Designing a minibinder for a Streptomyces MmcQ/YjbR family protein

The target is an MmcQ/YjbR family DNA-binding protein from Streptomyces.

Target sequence: MDGQELQKIARDHTAALPGTDQEHRFDPDWELHKVGGKVFMLMTDMPGRPVVILKADPDDATALRKQYADITPGYHMNKGHWITMQGGDIIDAKLVKELVTDSYRLVAGALPKAKQPVDPHTHNPHA

Starting binder, the first baseline: PPITEEQMEEVVRYLLDAIFEPDEIPSEDVLEGMALMMYKVAGGKADLKDLLAAAKKIVKRIRQ

In silico complex, binder last:
């Protein structure tokens, strides 16, 4: 999967998540996706390659970086909570969609209840 | 100047508000990212070391 296809899959999947907004900032190079005013996904060209930057639970972020060579610490983010995905042979659409949804859940779940989207279909009944 | 103080402050305030909780401390990597975004706003015509120093001052002022 190349980096532009990675970004397209992430963008298209995000469009299906409830209550999301897309913004472009700091010229057209940074694409930001927000829920309740908070960013859960950033896309840009890291020097010479397209990337998707996502929030992750610190333990998951550590495990993902160990398992996937194409997952690195969050580019210009607090490394314990953010990961960077680039295109690669082991990154597939299922993983991209799963990690995008996970980031969305983390950020949306931390919002004040009044700002949380109504009934996201991927919501855990116990959360 | 290729980038104004107001423009630099806008970059910092947006990122702090959109990405961080009020009690979260931006790491050095985050400050470098802010400087890089300012660099792009400046059309690549500013010194990254100066922009990084500016980002640090602005964050310190906003966060205390």
């Amino acid at each position: 999967m190349d980096g532009q296809e990675l970004q397209k899959i992430a963008r298209d999947h995000t469009a299906a998540l409830p209550g999301t907004d897309q913004e472009h900032r700091f010229d057209p190079d940074w694409e930001l996706h927000k829920v309740g005013g908070k960013v859960f996904m950033l896309m840009t060209d890291m020097p010479g390659r397209p990337v998707v930057i996502l929030k992750a639970d610190p333990d998951d972020a550590t495990a993902l970086r160990k398992q996937y060579a194409d997952i690195t610490p969050g580019y210009h983010m607090n490394k314990g909570h953010w990961i960077t995905m680039q295109g690669g042979d082991i990154i597939d659409a299922k993983l991209v969609k799963e990690l995008v949804t996970d980031s969305y859940r983390l950020v949306a779940g931390a919002l004040p209840k009044a700002k949380q989207p109504v009934d996201p279909h991927t919501h855990n009944p116990h959360a | 100047p290729p980038i104004t103080e107001e423009q630099m402050e806008e970059v910092v305030r947006y990122l702090l508000d959109a990405i961080f909780e009020p009690d979260e401390i931006p790491s050095e990597d985050v400050l470098e990212g802010m400087a890089l975004m300012m660099y792009k706003v400046a059309g690549g015509k500013a010194d990254l070391k100066d922009l990084l120093a500016a980002a640090k001052k602005i964050v310190k002022r906003i966060r205390q």

Nothing here is measured at the bench: every structure and every effect on binding is a computational prediction.

What happens with Asp29→Ser, in the binder's second helix?

Result: Computed binding goes down. The aspartate forms a salt bridge with target Lys79 and lies against target His76, with a backbone hydrogen bond there. Serine cannot keep the charge pair, but the variant has no reliable placement on the target, so the cause is uncertain.

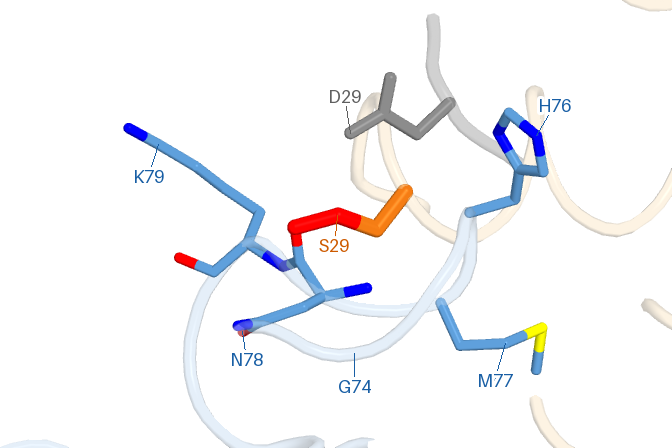
Binder Asp29→Ser, with the old side chain gray, the new one orange, and target residues including His76 and Lys79 blue. In every panel, a dashed line is a polar contact in that particular model; only those that persist from model to model count as bonds in the text.

What if Asp29→Ser is joined by Phe20→Ser, in the loop after the binder's first helix?

Result: Again, computed binding goes down. In the baseline, Phe20 rests on target Asn78 and makes a backbone hydrogen bond with target Lys38. Serine offers much less packing surface, though the modelled complex is too uncertain to show what either substitution does.

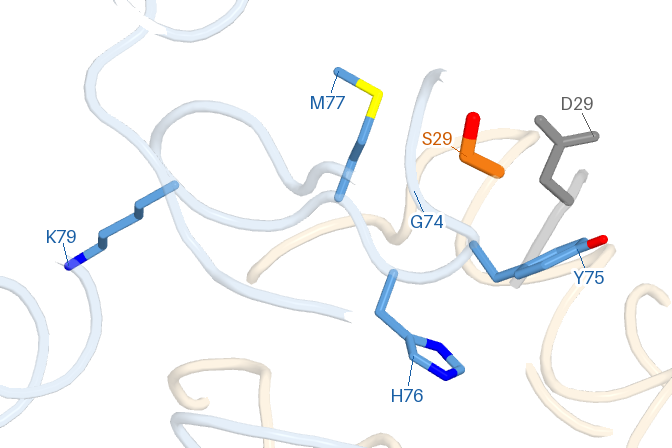
Binder Asp29→Ser near target Tyr75, His76 and Lys79.

How does the binder respond to two loop substitutions, Phe20→Asn and Pro26→Thr?

Result: Computed binding drops sharply. Both original residues meet target Asn78, the proline only lightly. Losing an aromatic ring and a backbone-stiffening proline may loosen the loop, but no dependable arrangement emerges to support that idea.

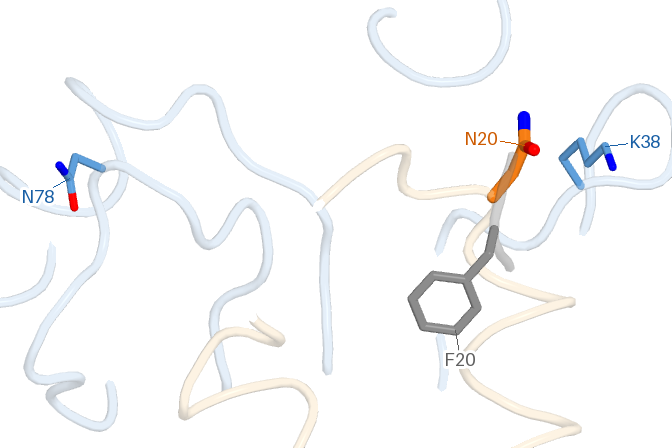
Binder Phe20→Asn with target Lys38 and Asn78.

What comes of Leu15→Phe in the binder's first helix with Glu32→Tyr in its second?

Result: The pair lowers computed binding. Leu15 sits against target Phe26, while Glu32 just grazes target His76. The larger rings may be hard to accommodate, although their contacts cannot be established and their effects cannot be separated.

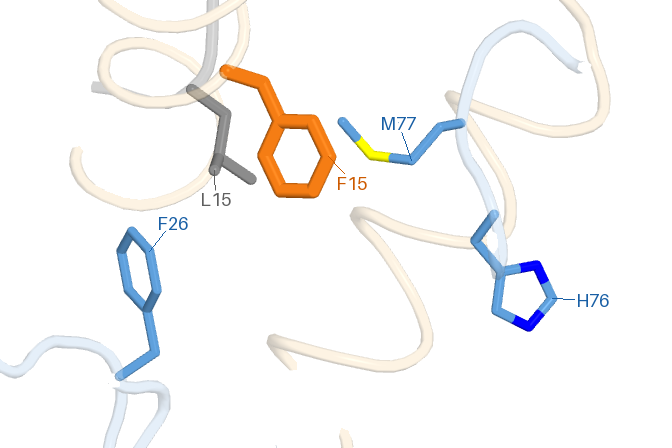
Binder Leu15→Phe with target Phe26, His76 and Met77.

What does Lys40→Tyr do in the binder's second helix?

Result: Computed binding falls. The lysine forms a salt bridge with the target's Asp29, which a neutral tyrosine cannot reproduce. The bulky ring may also fit poorly beside this acidic target loop, but where the variant settles is unclear.

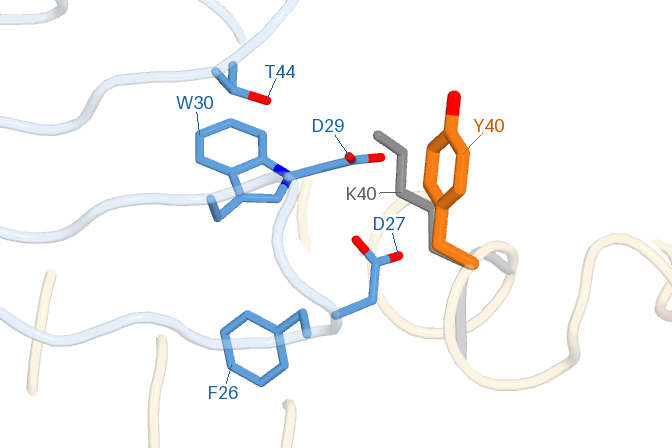
Binder Lys40→Tyr, overlaid on the baseline's pose, near target Asp27, Asp29 and Trp30.

How does Leu15→Glu fare in the binder's first helix?

Result: It takes computed binding down, leaving no trustworthy docked structure. Leucine gives target Phe26 a nonpolar partner, and a charged glutamate, which prefers water, is probably a poor replacement beside that ring.

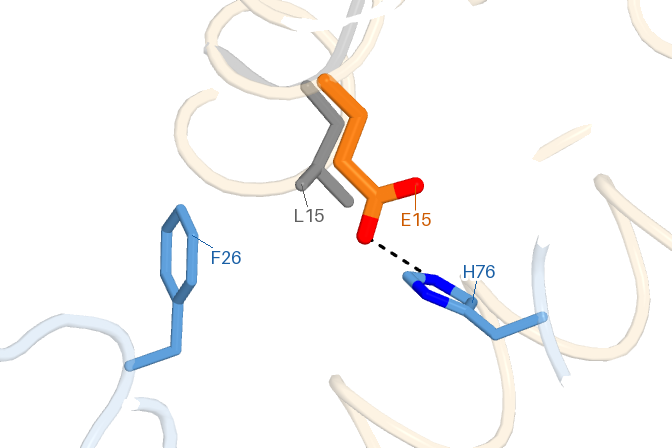
Binder Leu15→Glu with target Phe26 and His76.

What is the effect of Phe20→Thr alone in the binder's loop?

Result: Computed binding goes down. Threonine could in principle keep the backbone hydrogen bond to target Lys38, so the loss suggests a role for the ring, perhaps in covering target Asn78 or shaping the loop. The new contacts remain unresolved.

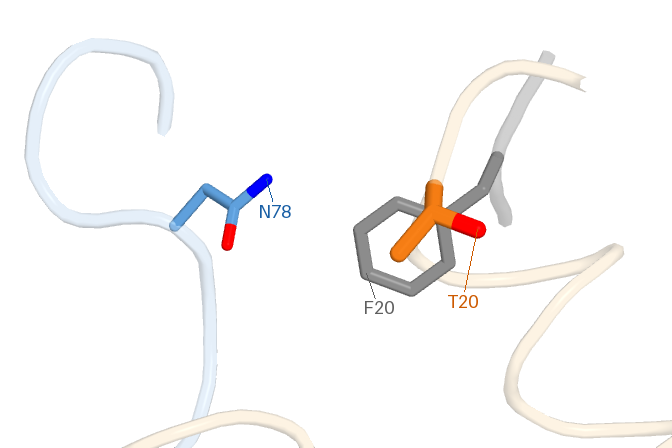
Binder Phe20→Thr, overlaid on the baseline's pose, beside target Asn78.

What follows from Val41→Thr in the binder's second helix?

Result: Computed binding is essentially unchanged. Valine only brushes target Phe26, and the similarly sized threonine makes no lasting contact, so little seems to be at stake. Binder Leu36 gains packing against target Met46, but the starting design remains the baseline.

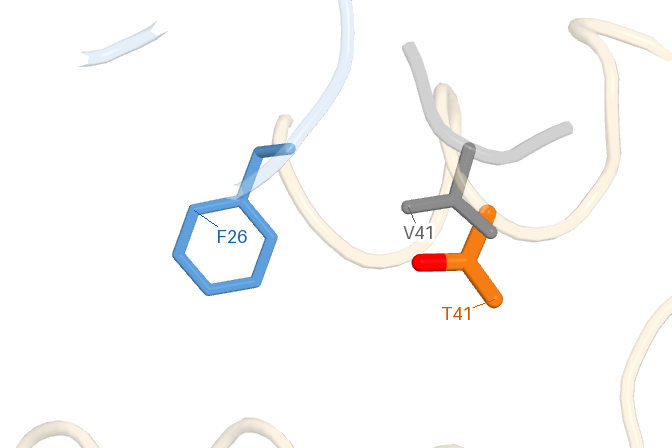
Binder Val41→Thr beside target Phe26.

What about Leu15→Thr with Glu32→Asp, in the binder's first and second helices?

Result: Together they bring computed binding down. Thr15 loses the leucine's contact with target Phe26, while Asp32 skims target His76 much as glutamate does. The lost packing is the likelier cause, though this variant does not isolate it.

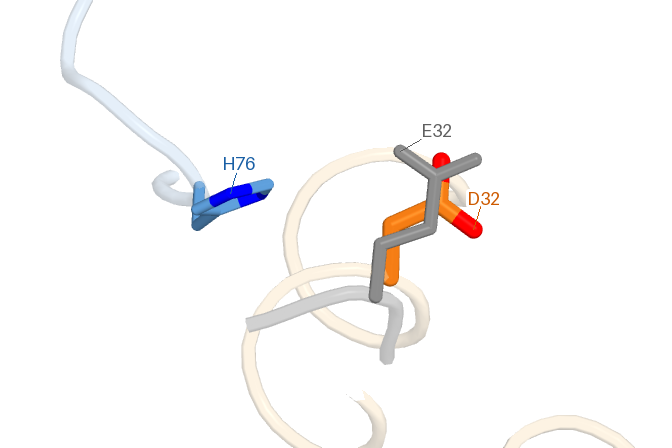
Binder Glu32→Asp beside target His76.

How does Lys40→Asn play out in the binder's second helix?

Result: Computed binding goes up, and this variant becomes the baseline. The salt bridge to target Asp29 gives way to a hydrogen bond with the backbone of target Phe26 and packing against target Asp27. A short amide appears to fit this loop better than either a long lysine or a bulky tyrosine.

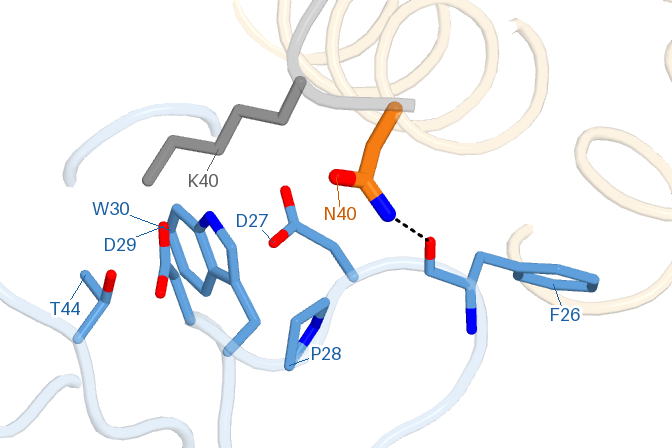
Binder Lys40→Asn with target Phe26, Asp27 and Asp29.

With Asn40 in place, what do Ser27→Asp in the binder's loop and nearby Asp29→Ser do?

Result: Computed binding declines. Asp27 keeps a backbone hydrogen bond to target Asn78 and gains a bond to the backbone of target Lys79, but lacks serine's side-chain bond to Asn78. Ser29 replaces the Lys79 salt bridge with a hydrogen bond. Among other gains and losses, binder Tyr14 gives up its bond to target Lys34, and no single change clearly explains the outcome.

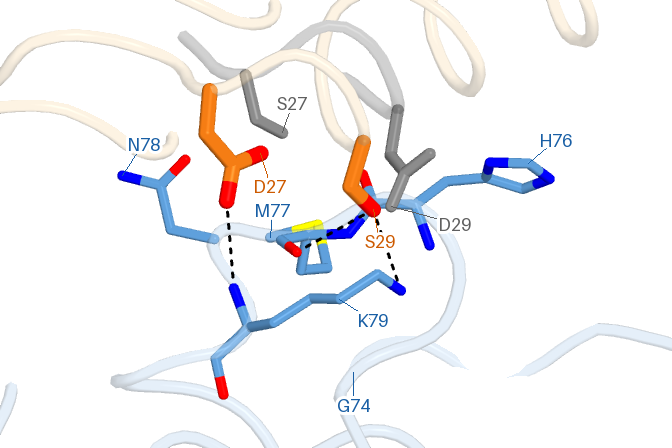
Binder Ser27→Asp and Asp29→Ser with target His76, Asn78 and Lys79.

What if Asp29→Ser is paired with Val30→Ala, its neighbor in the binder's second helix?

Result: Computed binding rises, and both substitutions enter the baseline. Ser29 gives up the salt bridge and hydrogen-bonds to the backbone of target His76. Where valine touches target Met77 and Asn78, alanine touches only Met77. Binder Glu24 gains a hydrogen bond to Asn78, and binder Met37 gains contact with target Asp27. Since the earlier Ser29 variants all retain valine and fare worse, the smaller alanine may help serine settle against this loop, though Ala30 is not tested alone.

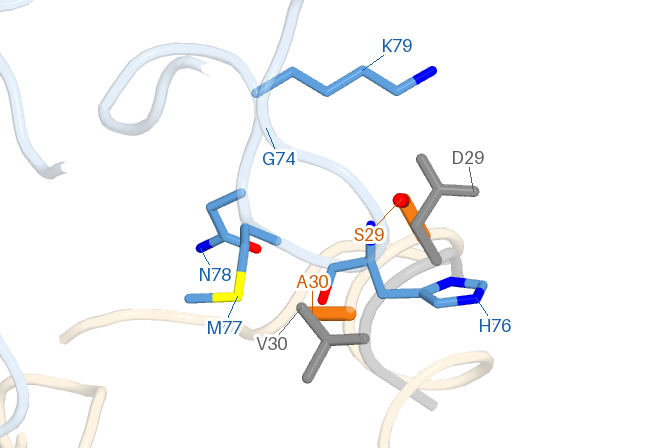
Binder Asp29→Ser and Val30→Ala with target His76, Met77 and Asn78.

What happens when Tyr14→Lys, in the binder's first helix, accompanies Phe20→Ala in its loop?

Result: Computed binding goes down steeply. Tyr14 hydrogen-bonds to target Glu23 and Lys34 while lying against target Arg25 and Phe26. Lysine removes that ring and may be repelled by the two basic residues, while alanine removes the ring beside target Asn78. Either could matter, and the variant cannot be placed with confidence.

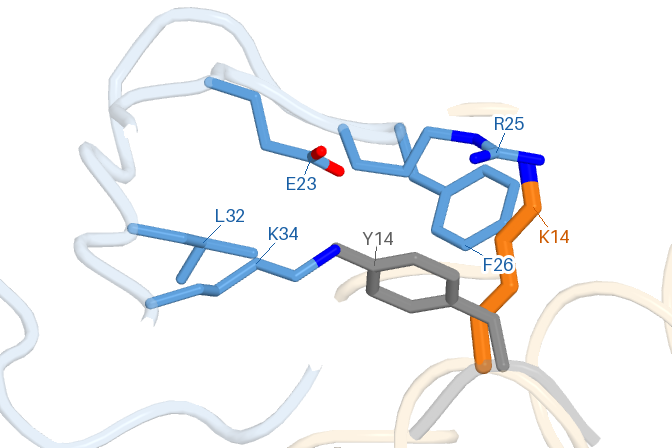
Binder Tyr14→Lys, overlaid on the baseline's pose, with target Glu23, Arg25, Phe26 and Lys34.

How do Pro26→Ile in the binder's loop and Asn40→Leu in its second helix fare?

Result: There is a large fall in computed binding. Ile26, like proline, scarcely reaches target Asn78. Leucine cannot make asparagine's hydrogen bond to the backbone of target Phe26, and instead meets target Trp30 and Met46. The binder shifts, and its Tyr14, Ile19 and Ala30 lose interactions with target Lys34, Val39 and Met77, respectively. The new nonpolar contacts apparently do not compensate, though either substitution could cause the shift.

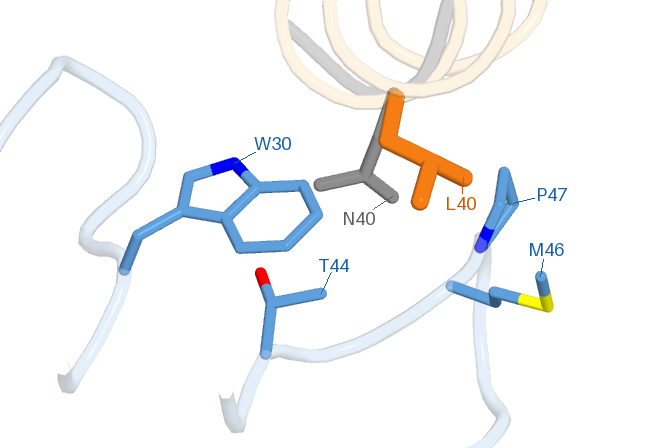
Binder Asn40→Leu near target Trp30 and Met46, with the old binder overlaid on the new pose.

What comes of Glu21→Ala in the binder's loop with Met37→Tyr in its second helix?

Result: Computed binding drops far below the baseline. Ala21 loses a marginal contact with target Lys55. Tyr37 keeps methionine's contacts with target Phe26 and Trp30 but not Asp27. Flexible methionine may follow this surface better than a rigid ring, yet these small contact changes do not explain so large a drop.

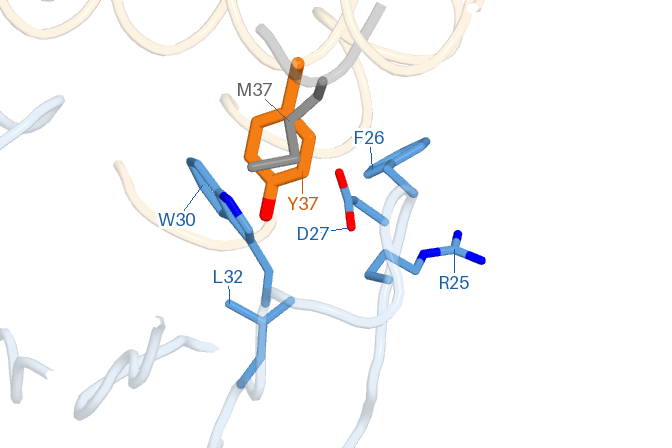
Binder Met37→Tyr with target Phe26, Asp27 and Trp30.

What is the effect of Ser27→Asp in the binder's loop with Lys57→Glu in its third helix?

Result: Computed binding goes up, and both are kept. Asp27 trades serine's side-chain hydrogen bond to target Asn78 for one to the backbone of target Lys79, retaining its other Asn78 contacts. Binder Ser29 adds bonds to the backbones of target Gly74 and Met77, plus packing against Lys79. Given the earlier decline with Asp27 and Ser29, their benefit may depend on Ala30. Position 57 has no persistent target contact before or after, but a contribution from Glu57 cannot be excluded.

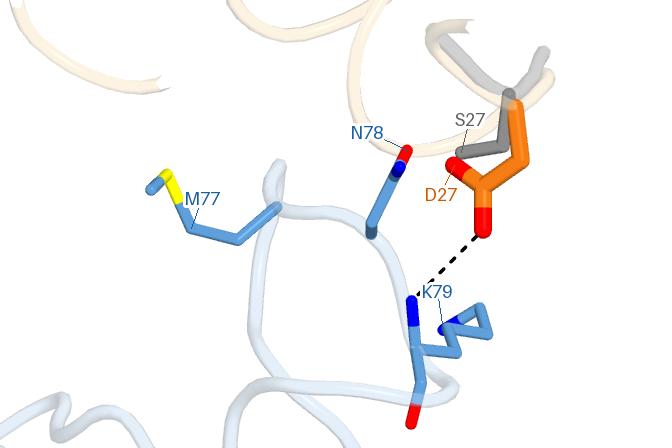
Binder Ser27→Asp with target Met77, Asn78 and Lys79.

The best design carries Ser27→Asp, Asp29→Ser, Val30→Ala, Lys40→Asn and Lys57→Glu. Its computed binding is far above that of the start, and its interface is predicted with confidence.

Final binder: PPITEEQMEEVVRYLLDAIFEPDEIPDESALEGMALMMYNVAGGKADLKDLLAAAKEIVKRIRQ

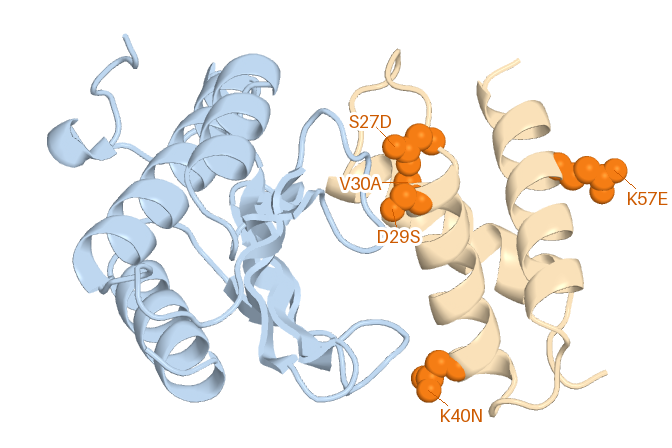
The final complex, with the target pale blue, the binder pale orange, and side chains that differ from the start as orange spheres.

The predictions favor a binder that surrounds target Phe26 with nonpolar and aromatic side chains: Val11, Val41, a flexible Met37 that also reaches target Trp30, and Tyr14, which adds hydrogen bonds to target Glu23 and Lys34. A short polar Asn40 engages the backbone of the same target loop. Along the first helix, binder Glu10 pairs with target Arg25, Asp17 and Ala18 make backbone hydrogen bonds with target Lys38 and Val39, and Ile19 fits against target Val39, Met77 and Trp82, though these four positions go untested.

Against the target loop from Gly74 to Lys79, the predictions favor compact residues taken as a set: Asp27 and Ser29 for hydrogen bonds to the target backbone, with a small Ala30 alongside. They disfavor Ser29 next to Val30, replacing binder Leu15 or Phe20, and bulky tyrosine or leucine at position 40. Binder Tyr14, Pro26 and Met37 also look best retained, although that evidence, like the case against Leu40, comes only from paired substitutions.